# Mutating a minibinder against a stress-response A/B barrel protein

The target is a stress-response A/B barrel domain-containing protein from Pinidae.

Target sequence: MANSEEESTRTTAIIDFKHTVLAKFKSDLPTQQLQQLIQGLEELCSHLDFVKSFEWGTDFGQVKRQKGFTHIFVITFYGPEGLGAYVSHPLHKSYAEKFMASIEDILILDYSPLYVKSC

Starting binder: GLSAAETLERFAAFFNFYDSNLELYDADGRRIADLEELLRRFEAALERHRDEDEFYFPFRYRDRRGRLVKAYLPYSKDPSFFDAV

Modelled complex:
Amino acid sequence: MANSEEESTRTTAIIDFKHTVLAKFKSDLPTQQLQQLIQGLEELCSHLDFVKSFEWGTDFGQVKRQKGFTHIFVITFYGPEGLGAYVSHPLHKSYAEKFMASIEDILILDYSPLYVKSC
Amino acid sequence: GLSAAETLERFAAFFNFYDSNLELYDADGRRIADLEELLRRFEAALERHRDEDEFYFPFRYRDRRGRLVKAYLPYSKDPSFFDAV
């Protein structure tokens, strides 16, 4: 534990905060345009120094309970205030217009992970 | 478009300002005393820029790494501004 400054740093401790987006893209969206859209999100995240990490993937497809969502995008911040910095950023605004024009459906869950190592 | 009050409410919530002890600074690096002062400055800026379709009010906050992060309280007449992706 830190020294006499622990109380101040504990109230500001790093807490992973995950902005999680499930997407179903329009059926007529060409594959190349989808690839460019995903690359654009990678590039957006790379320009934002308050983004801790970015990951994405496609549904494996075996369980058949995905409700039509095919892609998951997860942006990790150092705390919940990073979401504010992200959604209010001019670069996000420009990108979001392209993303929203390409989807048929979207589901967003924002959470801090509960790590159950000791259980 | 969104009113100034609606804009303030939505973006203050995105920053989790109500539950956080953020150290706030203006664009020149001067300390802003608290969230209420930040919002008063934003509201004054919105009034000065009321004829603009889009305006980004810059400020800085100290993130949990201890770094100053440049952030914005945005204003836009475009409702899609609230789409987080």

All structures and effects on binding here are a prediction model's presumably reasonable guesses, not measurements.

## F15K + Y61Q

How does F15K + Y61Q compare with the starting binder, the initial baseline?

The model finds it much less likely to bind. F15, in the first helix, lies against target G84 and A85, while Y61, in the first strand, covers target E81 and A85. K15 holds no lasting contact, Q61 only grazes its partners, and binder F11 loses its packing too. Flexible polar side chains probably cover this patch less well than rings.

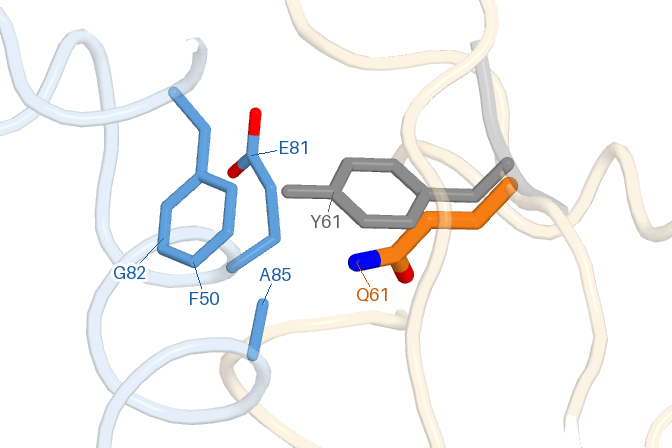
Y61Q near target E81 and A85, with the old side chain gray, the new one orange and target residues blue. Only one of the repeated predictions is pictured each time, with dashes for its possible hydrogen bonds; a bond that most other predictions lack is treated as absent in the text.

## Y56E + D63V + P74L

What does Y56E + D63V + P74L do in the binder's strands?

Predicted binding becomes far less likely. In the baseline, Y56 rests on target P90, P74 meets target S88, and D63 brushes target Y78. Trading ring-on-proline packing for a charge may be costly, but the candidate cannot be placed reliably, so its contacts are unknown.

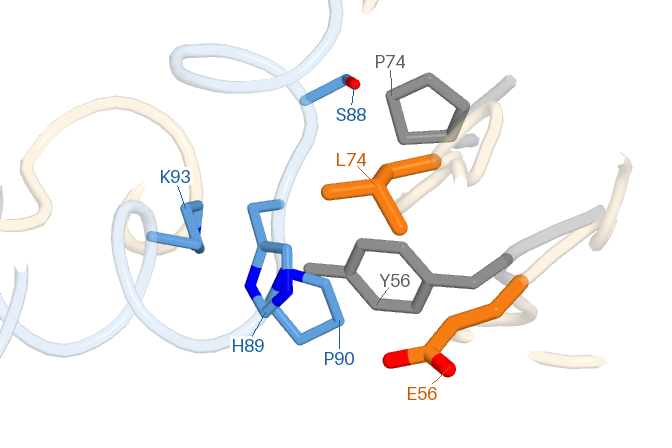
P74L and Y56E, overlaid on the baseline pose near target S88 and P90.

## L22K + E54Y

How does L22K + E54Y fare?

It is much less likely to bind, by the model. Binder loop residue L22 originally leans on target E81, and strand residue E54 just reaches target K93. Lysine might seem a natural partner for the target's glutamate, but no dependable pose emerges to support that pairing.

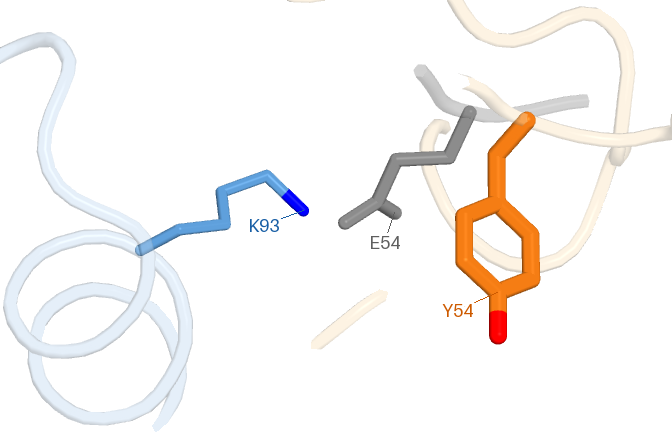
E54Y, overlaid on the baseline pose beside target K93.

## N16R + G66D

What follows from N16R + G66D?

The predicted chance of binding is about the same, and the baseline stays. R16 gives up the loop contact that N16 makes with target P80, while binder position 66 has no steady partner either way. The P80 contact therefore looks dispensable.

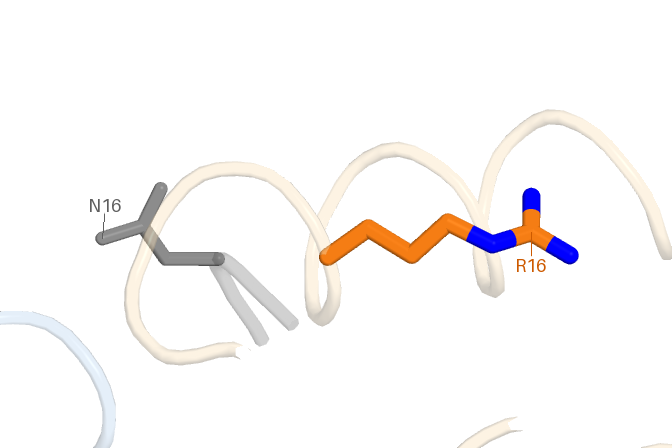
N16R, with the old binder overlaid on the new pose.

## T7I + S80A

What is the effect of T7I + S80A, in the first helix and the closing loop?

By the model, this candidate is more likely to bind, and it becomes the baseline. Binder position 7 has no steady contact before or after, and A80 drops the faint touch of S80 on target K93. The contacts do not explain the gain.

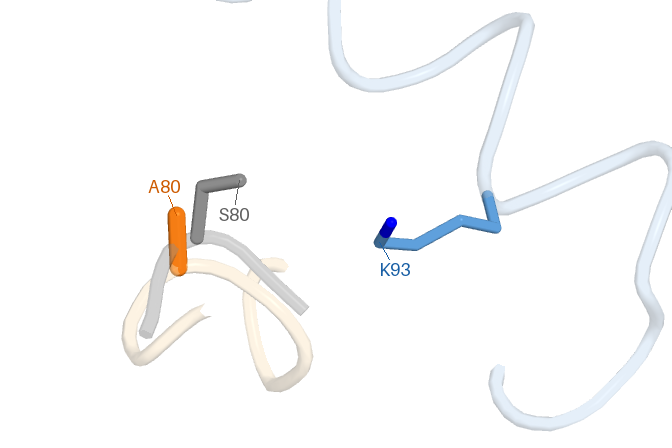
S80A beside target K93.

## F11L + R64K

How does the design respond to F11L + R64K?

Its modelled chance of binding falls sharply, and no reliable pose remains. Baseline F11 covers target V87 and S88; loop residue R64 lies along target I14 and I15 and forms a salt bridge with target E81. The mutations preserve hydrophobicity and charge, suggesting that shape matters at one or both sites.

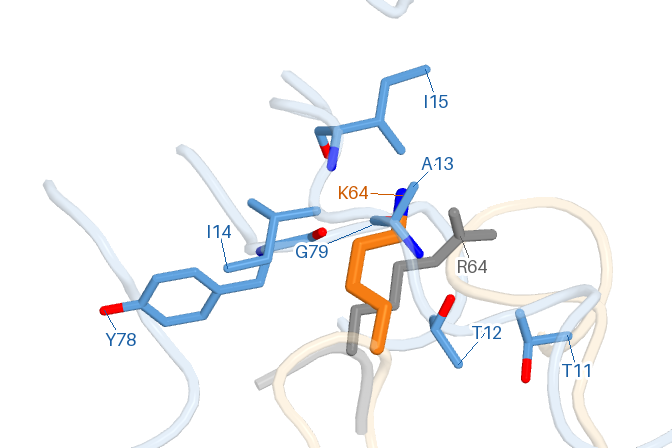
R64K, overlaid on the baseline pose near target A13, I14 and I15.

## F11W + F14Q + F15D

What happens with F11W + F14Q + F15D in the first helix?

The model rates binding far less likely and cannot settle on a placement. The original phenylalanines together cover the target helix from L83 to S88. Enlarging one and making the others polar plausibly spoils that nonpolar fit, though their effects cannot be separated.

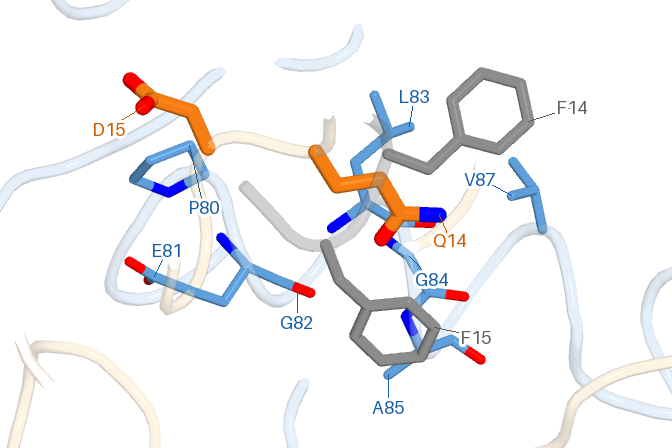
F14Q and F15D, overlaid on the baseline pose near target L83, G84, A85 and V87.

## R30N + D83Y + A84I

Where do the loop mutations R30N + D83Y + A84I lead?

They make binding more likely in the model and are carried forward. Baseline D83 and A84 have no steady partners, whereas Y83 lies across target A96, E97 and M100, and I84 meets target V87. Binder V85 also gains a backbone hydrogen bond to target H19.

Larger side chains probably bury more nonpolar surface, and removing a negative charge near target E97 may help. Binder position 30 forms no lasting contact, but no mutation here is tested alone.

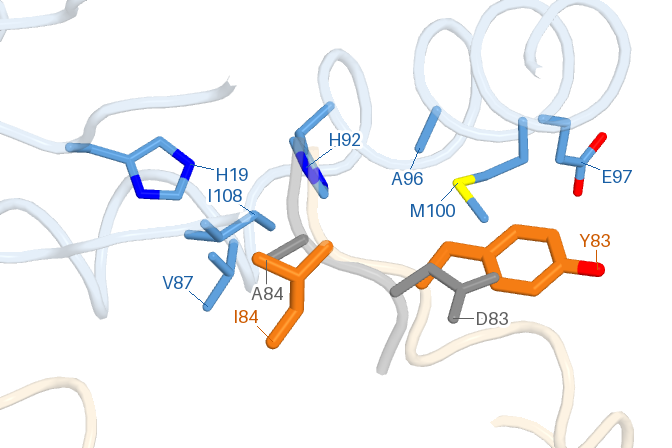
A84I and D83Y with target V87, A96, E97 and M100.

## E54Q + Y72F

What comes of E54Q + Y72F?

This candidate is predicted to be less likely to bind. Baseline E54 now forms a salt bridge with target K93, which neutral Q54 loses. F72 keeps the tyrosine's packing against target H89 and P90 and its backbone hydrogen bond to target S88. The lost charge is the likelier cause, although binder S20 also loses its hydrogen bond to target E81.

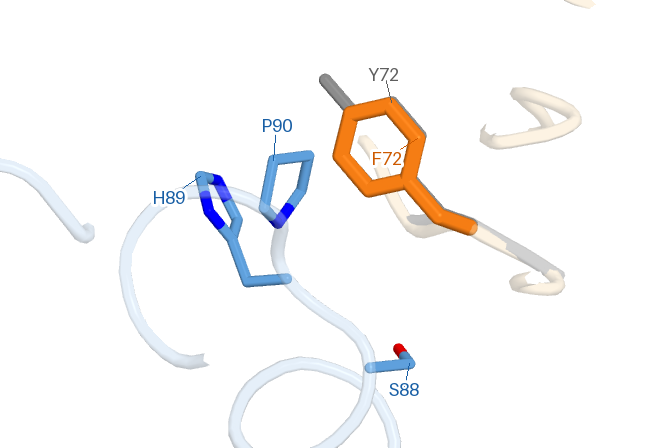
Y72F beside target S88, H89 and P90.

## E54Q + R67A + Y83F

How does E54Q + R67A + Y83F compare?

Binding is much less likely, according to the model. The mutations remove the charge that pairs with target K93, an arginine with no steady partner, and the hydroxyl of the ring on target A96, E97 and M100. Without a trustworthy pose, the cause stays open.

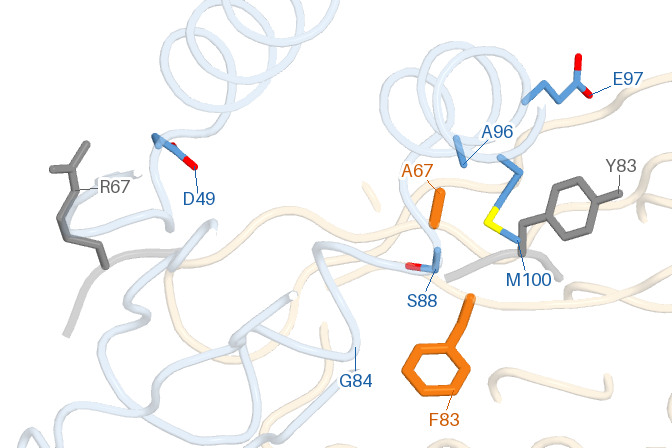
Y83F and R67A, overlaid on the baseline pose with target D49, A96, E97 and M100.

## N16D + E54Q

What does N16D + E54Q yield?

The model judges it far less likely to bind. D16 leaves target P80, and Q54 merely skims target K93 in place of the salt bridge. Binder F14 also loses its backbone hydrogen bond to target G84. Since N16R sheds the P80 contact harmlessly, the changed charges are more plausible causes.

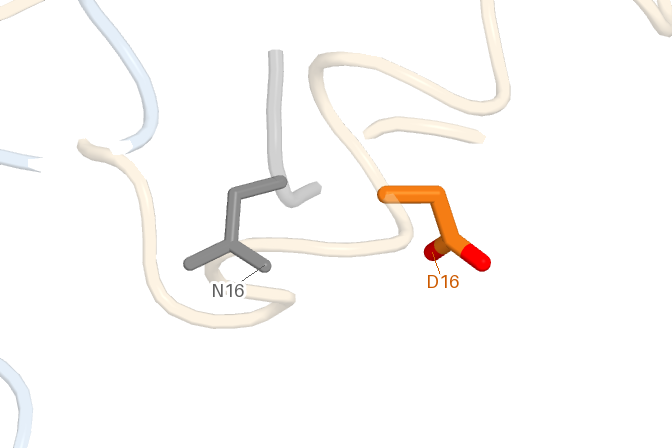
N16D, with the old binder overlaid on the new pose.

## E54Y + P74Y + F81W

What results from E54Y + P74Y + F81W?

The computed likelihood of binding drops steeply. Baseline E54 and F81 both engage target K93, through charge and packing respectively, while P74 sits against target S88. Bulkier rings may crowd this area as the salt bridge disappears, but the pose is too uncertain to tell.

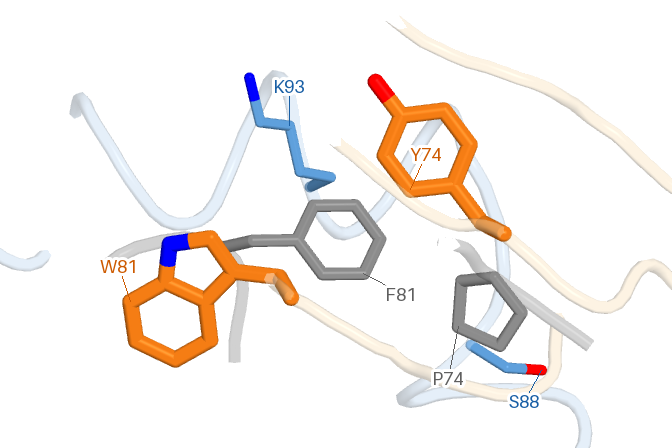
F81W and P74Y, overlaid on the baseline pose near target S88 and K93.

## F14I + S20D + D63N

How does F14I + S20D + D63N turn out?

By the model, it is much less likely to bind. I14 only grazes target G84 and V87, which F14 engages steadily, and N63 remains marginal near target Y78. D20 loses the serine's hydrogen bond to target E81, possibly because the carboxylates repel.

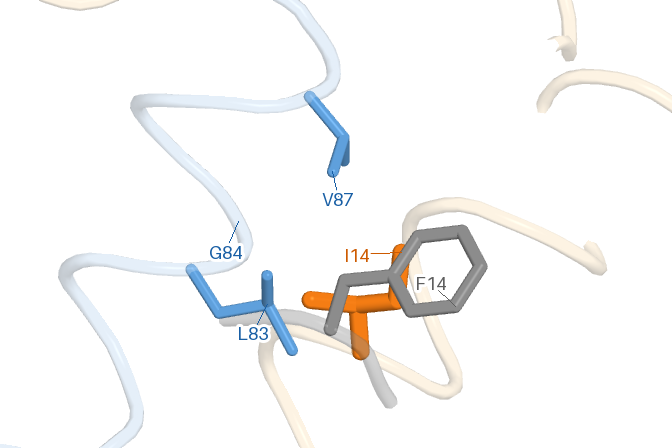
F14I near target L83, G84 and V87.

## F14I + L22P

What about F14I + L22P?

Predicted binding is about as likely as before, so the baseline stands. I14 shifts from the phenylalanine's partners to target L83, and P22 gives up the leucine's contact with target E81. Tolerance of F14I here points toward S20D or D63N, or the combination, in the previous candidate.

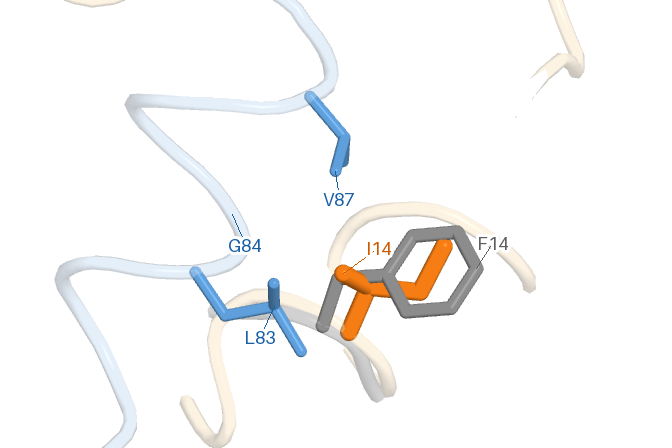
F14I with target L83, G84 and V87.

## F15L + N16F

What does F15L + N16F change?

It leaves the design less likely to bind in the model. L15 keeps target G84 but loses target A85, and F16 does not take over the contact with target P80. Leucine may lack the breadth to span this flat patch.

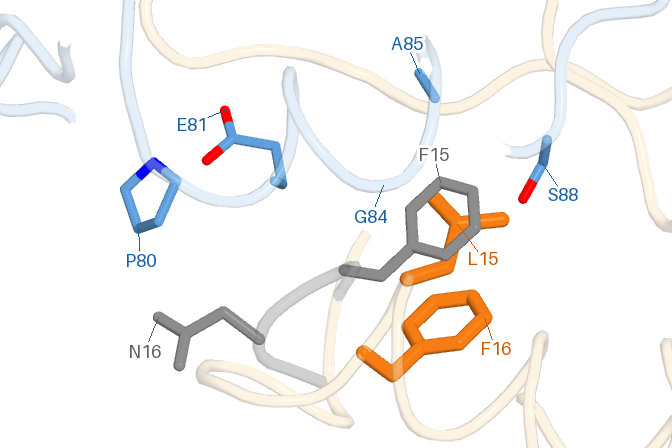
F15L and N16F near target P80, G84 and A85.

## E54Y + Y72W + Y83V

How does E54Y + Y72W + Y83V perform?

The model considers binding far less likely and offers no firm pose. The charge paired with target K93 is gone, the ring that met target H89 and P90 grows, and the side chain that reached target M100 shrinks. Any of these could contribute.

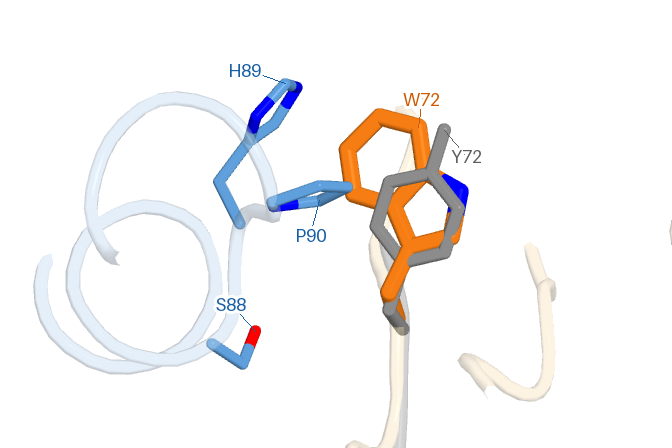
Y72W, overlaid on the baseline pose beside target S88, H89 and P90.

## F15Y + R65L + F81W

What is the outcome of F15Y + R65L + F81W?

Binding becomes much less likely by the model. Y15 loses target G84 and A85, and binder F11 and F14 lose contacts too, perhaps because the added hydroxyl does not fit. L65 packs against target I14 and Y78 but lacks the arginine's hydrogen bond to the target D49 backbone. W81 still meets target K93.

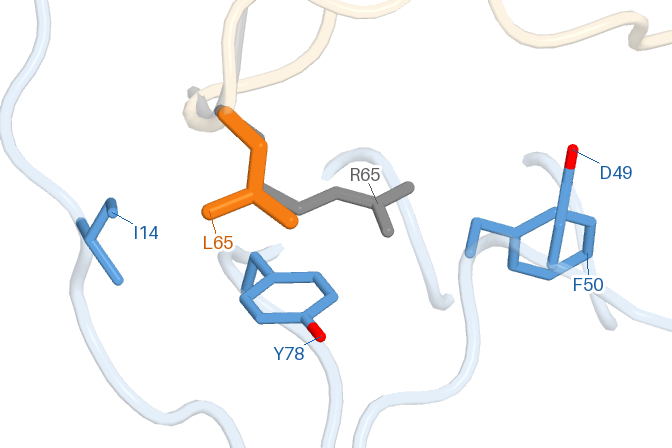
R65L among target I14, D49, F50 and Y78.

## T7I + R30N + S80A + D83Y + A84I

The best design carries these mutations. The model places it confidently and finds it far more likely to bind than the start.

Final binder: GLSAAEILERFAAFFNFYDSNLELYDADGNRIADLEELLRRFEAALERHRDEDEFYFPFRYRDRRGRLVKAYLPYSKDPAFFYIV

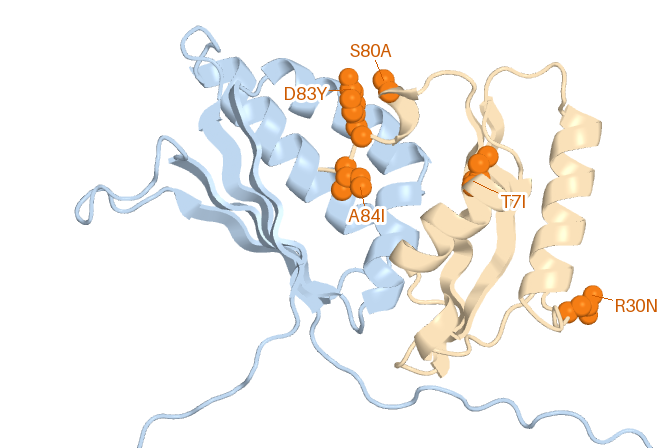
The final complex, with the target pale blue, the binder pale orange and mutated side chains as orange spheres.

The predictions favor nonpolar cover for target G84 to S88, supplied by binder F11 and F15, with phenylalanine or isoleucine at position 14. They favor extending that cover with binder Y83 on target A96, E97 and M100, and binder I84 on target V87, next to the anchoring binder V85. Binder rings Y56 and Y72 rest against target P90.

Around this core, the favored design pairs binder E54 with target K93, binder R64 and S20 with target E81, and binder R65 with the target D49 backbone.

The predictions disfavor candidates that replace binder F15, neutralize E54, put aspartate at 16 or 20, or enlarge the rings at 11, 72 or 81. Because mutations always come in groups, each of these single-position preferences remains an inference.